# Substitutions in a minibinder directed against a Streptomycetaceae acyl carrier protein

The target was an acyl carrier protein from Streptomycetaceae, possibly a single domain of it, with the sequence: MRHLAGTAAQALVQRVARLLEIPEDQIDHRRPLRDLGLNSLMATQLRAELCSDWGLDVSAGRLLGPDSLHRILATIA

The starting design was a 69-residue minibinder with the sequence: MSRRRRRRRLARRGERKLRRFRRYPRKERVVLRLFSLLVRDYEEGEIDDEEFEELFYDFIESAEELLAA

Predicted starting complex, target first:
Amino acid sequence: MRHLAGTAAQALVQRVARLLEIPEDQIDHRRPLRDLGLNSLMATQLRAELCSDWGLDVSAGRLLGPDSLHRILATIA
Amino acid sequence: MSRRRRRRRLARRGERKLRRFRRYPRKERVVLRLFSLLVRDYEEGEIDDEEFEELFYDFIESAEELLAA
């Protein structure tokens, strides 16, 4: 139950860590993904993978918007 | 000129720029597929005109860096 919801949030963080090539525990959740270095190509790839693997509908614009990673995670939780 | 027509011209311009990297057909195919998803987000209203223009130029720049590597 809670495991499945946390899995989607965990997956987002894990994919961001892979795309940015930094350790997962070094990701500052208080910052927008663009400030962490995510670009539009990465965001489009990330949104495609989230849809394909977890059925989540998160646009590239949402991922690169002004909201912090924490807020984005709360939206998909 | 309507903003919708201007945005369609940008999308076609982007496709032409990305097709210049035919030397790398696997990377080109992936990048073109990803670009079509960004355009679809725009056409379905998930991102507005201003966001699409910003994301479009960022996408092209990032893709050119990837294909140049």

The site centred on a helical stretch of the target bearing S40, L41, T44, Q45 and R47. From binder helix 2, L34 rested against target L41, T44 and Q45, while D41 formed a salt bridge with target R47. From binder helix 3, L55, D58 and F59 gathered around target S40, S62 hydrogen-bonded to target N39, and E54 paired with target R34. Like charges lay close together between binder R40 and target R47, and between binder E46 and target D57.

All structures and effects on binding described here were computed rather than measured. Each variant was built from, and compared with, the best design at that point, termed the incumbent.

## V30->K and E65->A

The first variant replaced binder V30 in helix 2 and E65 in helix 3, neither of which was in sustained contact with the target. The pair was predicted to be beneficial, and the variant became the incumbent. Binder K30 grazed target Q45, A65 stayed clear of the interface, and F59 gained contact with target T44. A long, polar lysine may suit a neighbouring glutamine better than valine does, although neither substitution was tested alone.

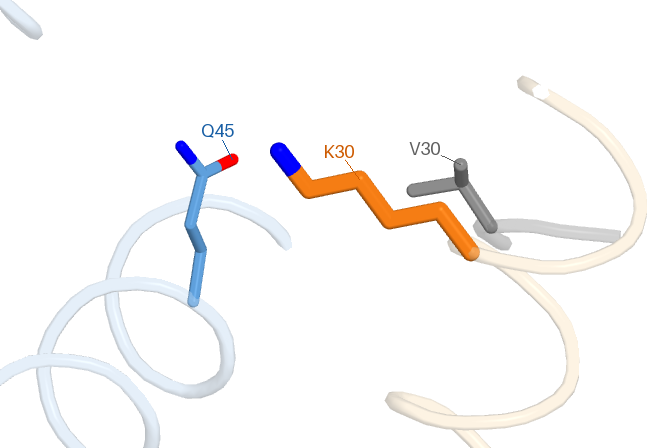
V30->K beside target Q45, with the old side chain in gray, the new one in orange and the target in blue. Each close-up shows one of several predicted models, with close polar atoms joined by dashes; the text goes by what most predictions agree on, which may be fewer bonds.

## L34->F and L38->E

Two leucines of binder helix 2 were exchanged next. L34 had lain against target T44 and Q45, while L38 had lightly touched target S40, T44 and A60. This variant was expected to reduce affinity sharply and was discarded. No reliable model of its complex emerged. Phenylalanine may have been too bulky, or glutamate may have placed a charge where it could not be well solvated.

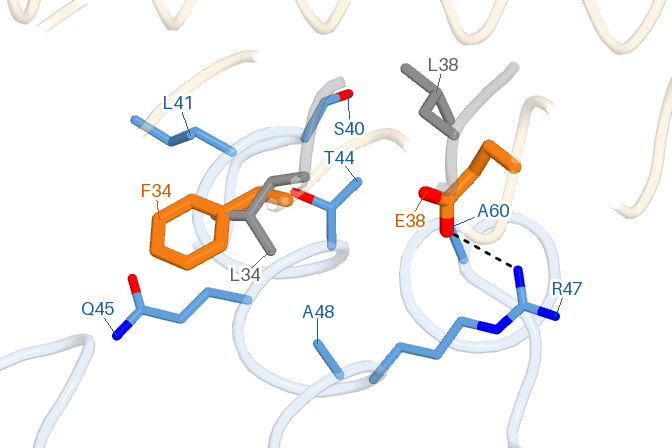
L34->F and L38->E among target S40, L41, T44, Q45, R47, A48 and A60.

## L37->W

Binder L37, in helix 2, made only glancing contact with target T44, R47 and A48. Its replacement by tryptophan was predicted to be deleterious, and the incumbent stood. The new ring lay against target R47, A48 and C51, while binder D41 gained contact with target S59 and a hydrogen bond to the backbone of target A60. These added contacts did not explain the result.

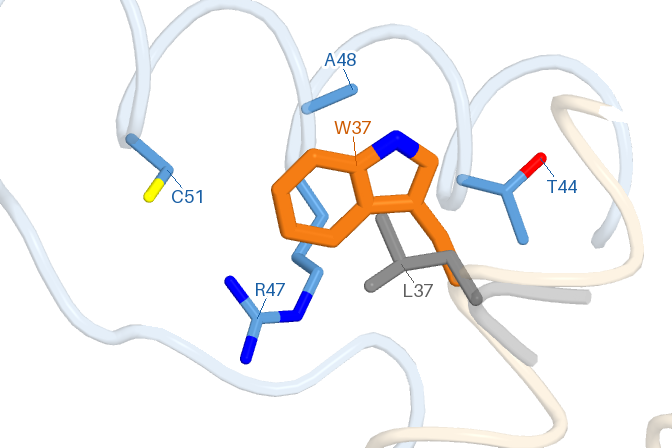
L37->W with target T44, R47, A48 and C51.

## L34->K and E51->N

This variant put lysine in place of binder L34, which rested on target T44 and Q45, and asparagine in place of helix 3 residue E51, which brushed target G61. The combination was predicted to be severely damaging and was not kept. The binder could not be placed with confidence. Exchanging a nonpolar packing residue for a charged one was a plausible cause, though a contribution from E51->N could not be excluded.

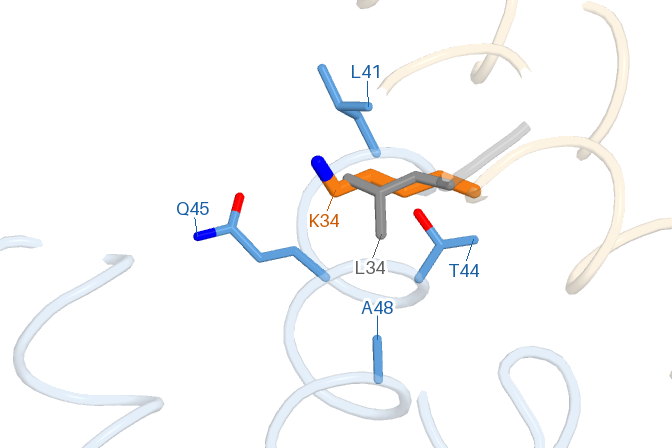
L34->K with target L41, T44, Q45 and A48.

## L38->R and E54->M

In the incumbent, binder L38 had marginal contact with target S40, T44 and A60, and binder E54, in helix 3, only just reached target R34. Substituting arginine and methionine, respectively, was expected to reduce affinity greatly, so both original residues stayed. The bound arrangement was uncertain. Arginine may have been crowded or repelled near target R47, and methionine removed a negative charge that could have complemented target R34.

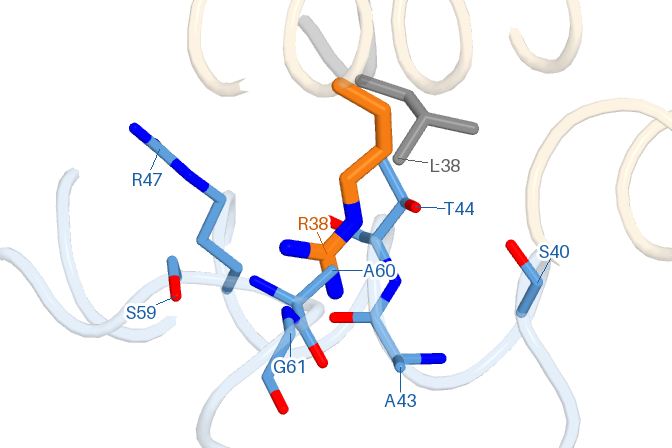
L38->R, with the variant superimposed on the earlier design's pose, near target S40, T44, R47 and A60.

## L37->V

Binder L37, with its light contacts to target T44, R47 and A48, was next shortened to valine. The substitution was expected to enhance affinity and was carried forward. V37 settled against target T44, and binder L55 gained contact with target A60. Taken with the tryptophan result, this suggested that a compact side chain at position 37 let the binder helices sit more snugly on the target.

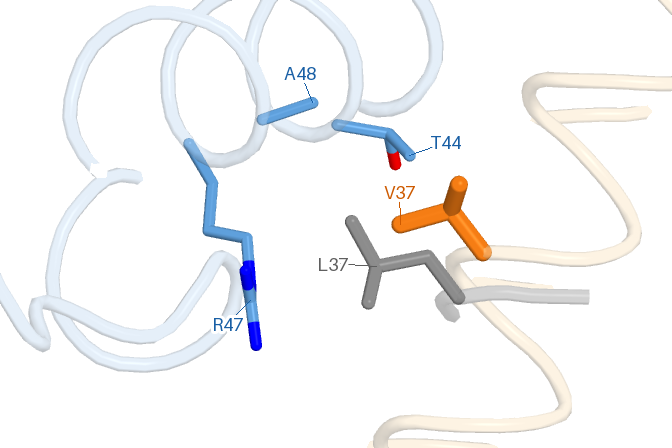
L37->V with target T44, R47 and A48.

## S36->A and E46->I

Binder S36, in helix 2, had no persistent partner, whereas the loop residue E46 lay near the similarly charged target D57. Changing them to alanine and isoleucine was predicted to be advantageous, giving a new incumbent. A36 remained out of contact, and I46 leaned on target S59. Relief of charge repulsion together with new packing offered a likely explanation, but alanine may also have helped by stabilising the helix.

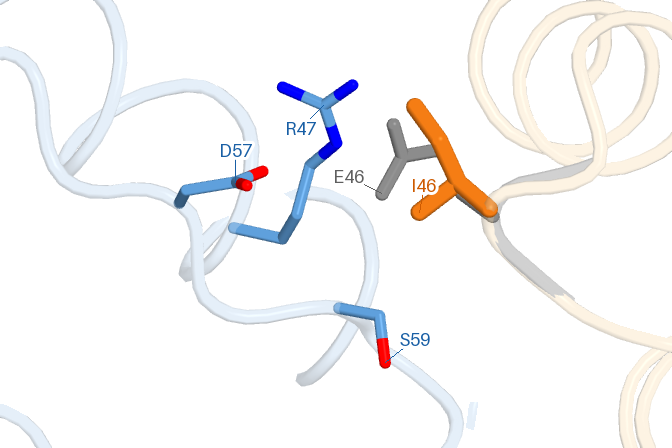
E46->I with target R47, D57 and S59.

## E50->D

Aspartate replaced binder E50, a helix 3 residue without lasting target contact. The change was predicted to be neutral and was not adopted. D50 likewise stayed off the interface, so shortening this side chain while keeping its charge probably altered little.

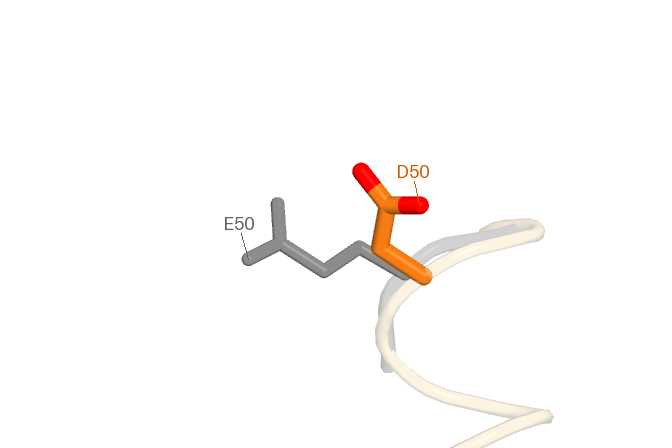
E50->D, with no target residue near enough to be drawn.

## E51->F and L55->F

Phenylalanine was introduced at two positions in binder helix 3. E51 had grazed target G61, and L55 had rested on target A60 and L64 while making a backbone hydrogen bond with target S40. The variant was predicted to be strongly deleterious and was set aside. F51 lay against target G61, and F55 kept the leucine's interactions while also pressing on target S40 and G61. Binder D58 gained a hydrogen bond to target S40. The contacts gave no clear reason for the decline, although two aromatic rings may have been difficult to accommodate so near the target backbone.

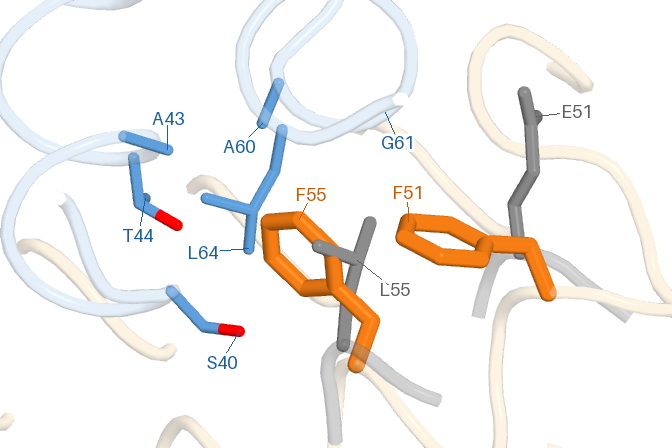
E51->F and L55->F with target S40, A43, T44, A60, G61 and L64.

## I47->E and S62->T

The binder loop residue I47 skimmed target S59 and G61, while S62, in helix 3, touched and hydrogen-bonded to target N39. With glutamate and threonine in their places, a large reduction in affinity was expected, and the incumbent was retained.

Binder E47 contacted target S59 and A60 and hydrogen-bonded to the backbone of target A60 and G61, while T62 lay against target N39 and L41. Binder I46 also reached target R47, and binder D58 gained a hydrogen bond to target S40. However, binder K30 lost the hydrogen bond it had by then formed with target Q45, and binder L55 lost both its backbone bond with target S40 and its contact with target L64. The new loop interactions may have drawn the binder away from a more favourable seating.

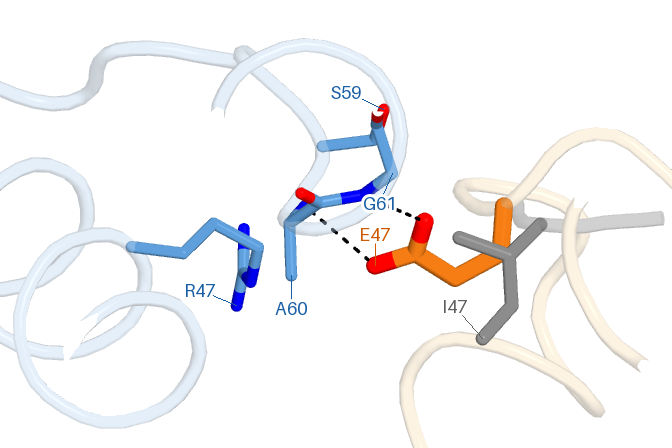
I47->E with target R47, S59, A60 and G61.

## L38->E and I46->V

Glutamate was placed at binder L38, which lightly touched target S40 and T44, and valine at binder I46, which rested on target S59. The pair was predicted to be highly damaging and was rejected. No dependable pose was obtained. Every variant with a charge at position 38 had now fared similarly, suggesting a need for a nonpolar residue there, although each carried a second substitution.

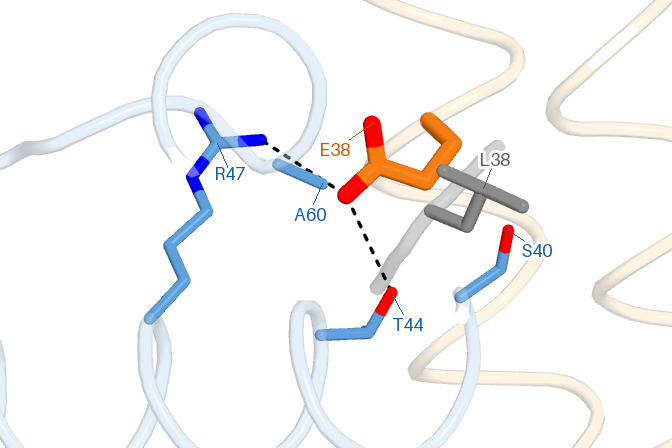
L38->E with target S40, T44, R47 and A60.

## I47->N and L55->H

Two aliphatic binder residues were made polar: I47, at the edge of target S59 and G61, and L55, which contacted target A60 and L64 and shared a backbone hydrogen bond with target S40. Affinity was expected to fall steeply, and neither change was kept. The complex could not be modelled confidently. Loss of the hydrophobic fit of L55 was a reasonable inference, but the asparagine may have contributed.

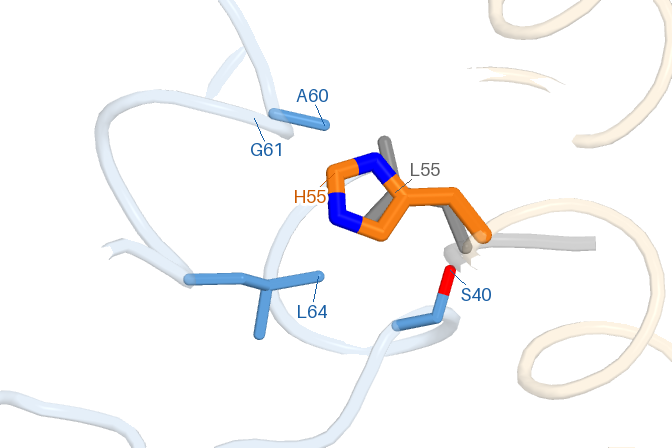
L55->H with target S40, A60, G61 and L64.

## E28->R and S62->A

This variant reversed the charge of binder E28, a helix 2 residue with no stable target contact, and removed the hydroxyl of binder S62, which hydrogen-bonded to target N39. The substitutions were predicted to be beneficial, and both entered the incumbent. R28 found no partner on the target, while A62 fitted against target N39 and L41. The hydrogen bond thus appeared dispensable. Alanine may have offered a small, helix-favouring surface beside the target leucine, though an indirect effect of R28 remained possible.

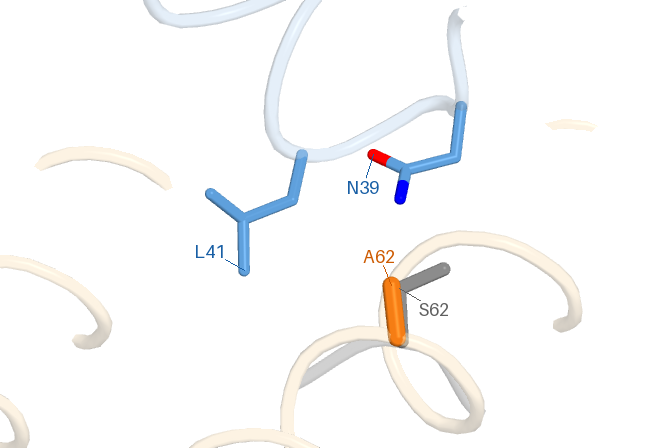
S62->A with target N39 and L41.

## K30->N and D41->E

In binder helix 2, K30 hydrogen-bonded to target Q45, and D41 lay against target R47 in a salt bridge. Shortening the former to asparagine and lengthening the latter to glutamate was predicted to be severely deleterious, leaving the incumbent in place. N30 scarcely reached target Q45. Binder E41 preserved the interactions with target R47, adding contact with target S59 and a hydrogen bond to the backbone of target A60. The lost lysine bond, a poorer fit of the longer acid, or both could have been responsible.

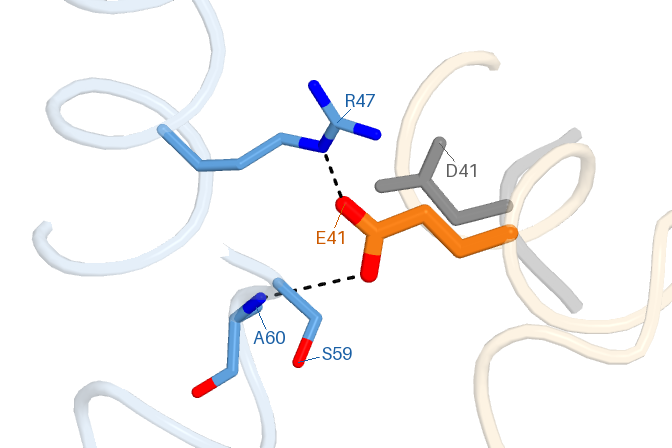
D41->E with target R47, S59 and A60.

## I47->T

Threonine replaced binder I47, which made faint contact with target S59 and G61. The substitution was predicted to be tolerated, with no clear gain, and was not carried forward. T47 brushed the same residues, although binder L55 lost contact with target L64. This loop position apparently did not require a fully nonpolar side chain, perhaps because threonine preserved the branched shape of isoleucine.

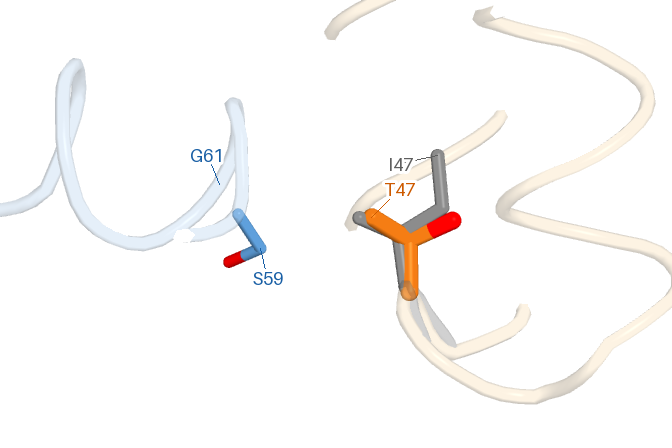
I47->T with target S59 and G61.

## E43->K and A68->S

Neither binder E43, in helix 2, nor A68, in helix 3, engaged the target consistently. Their replacement by lysine and serine was predicted to be neutral, and the incumbent was unchanged. Both new residues also stayed out of contact, which probably accounted for the lack of effect.

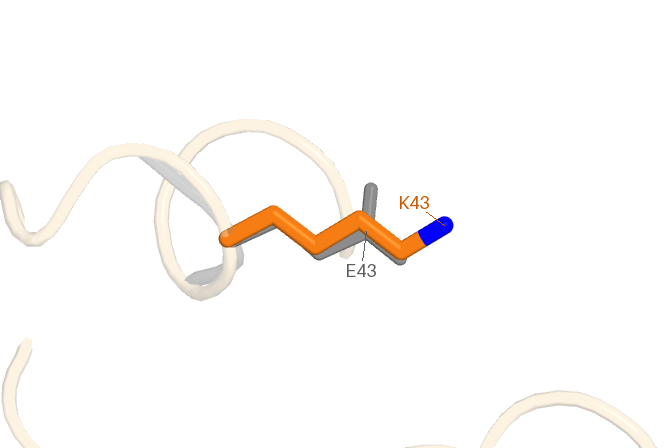
E43->K, with no target residue close enough to be shown.

## The resulting design and the preferences of the site

The best design overall had the sequence: MSRRRRRRRLARRGERKLRRFRRYPRKRRKVLRLFAVLVRDYEEGIIDDEEFEELFYDFIEAAEALLAA

It carried E28->R, V30->K, S36->A, L37->V, E46->I, S62->A and E65->A. Its interface was modelled with confidence, and together these substitutions were expected to enhance affinity greatly over the starting design.

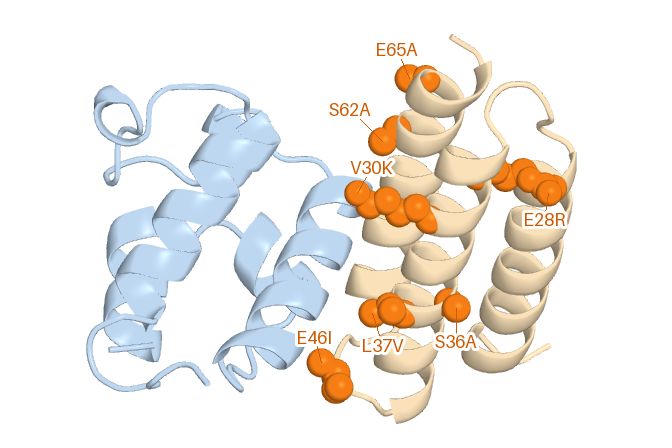
The whole final complex, with the target in pale blue, the binder in pale orange and side chains that differ from the start as orange spheres.

The predictions favoured a nonpolar core of closely matched size: binder L34 against target L41, T44 and Q45, a compact V37 against target T44, L55 against target A60 and L64, and F59 against target S40 and L41. Around this core, the preferred design used binder K30 to hydrogen-bond with target Q45, D41 to pair with target R47, and D58 to engage target R34 and the backbone of target S40. It also placed an aliphatic residue at binder position 46, beside target S59, and a small one at position 62, beside target N39 and L41.

The predictions disfavoured tryptophan at binder position 37. With less certainty, because the substitutions came in pairs, they also argued against charge at positions 34 and 38, aromatic rings at 34 and 55, and glutamate at 41 and 47. Several disfavoured variants gained contacts, so the modelled site appeared to reward well-fitting, modest side chains more than additional bulk or hydrogen bonds.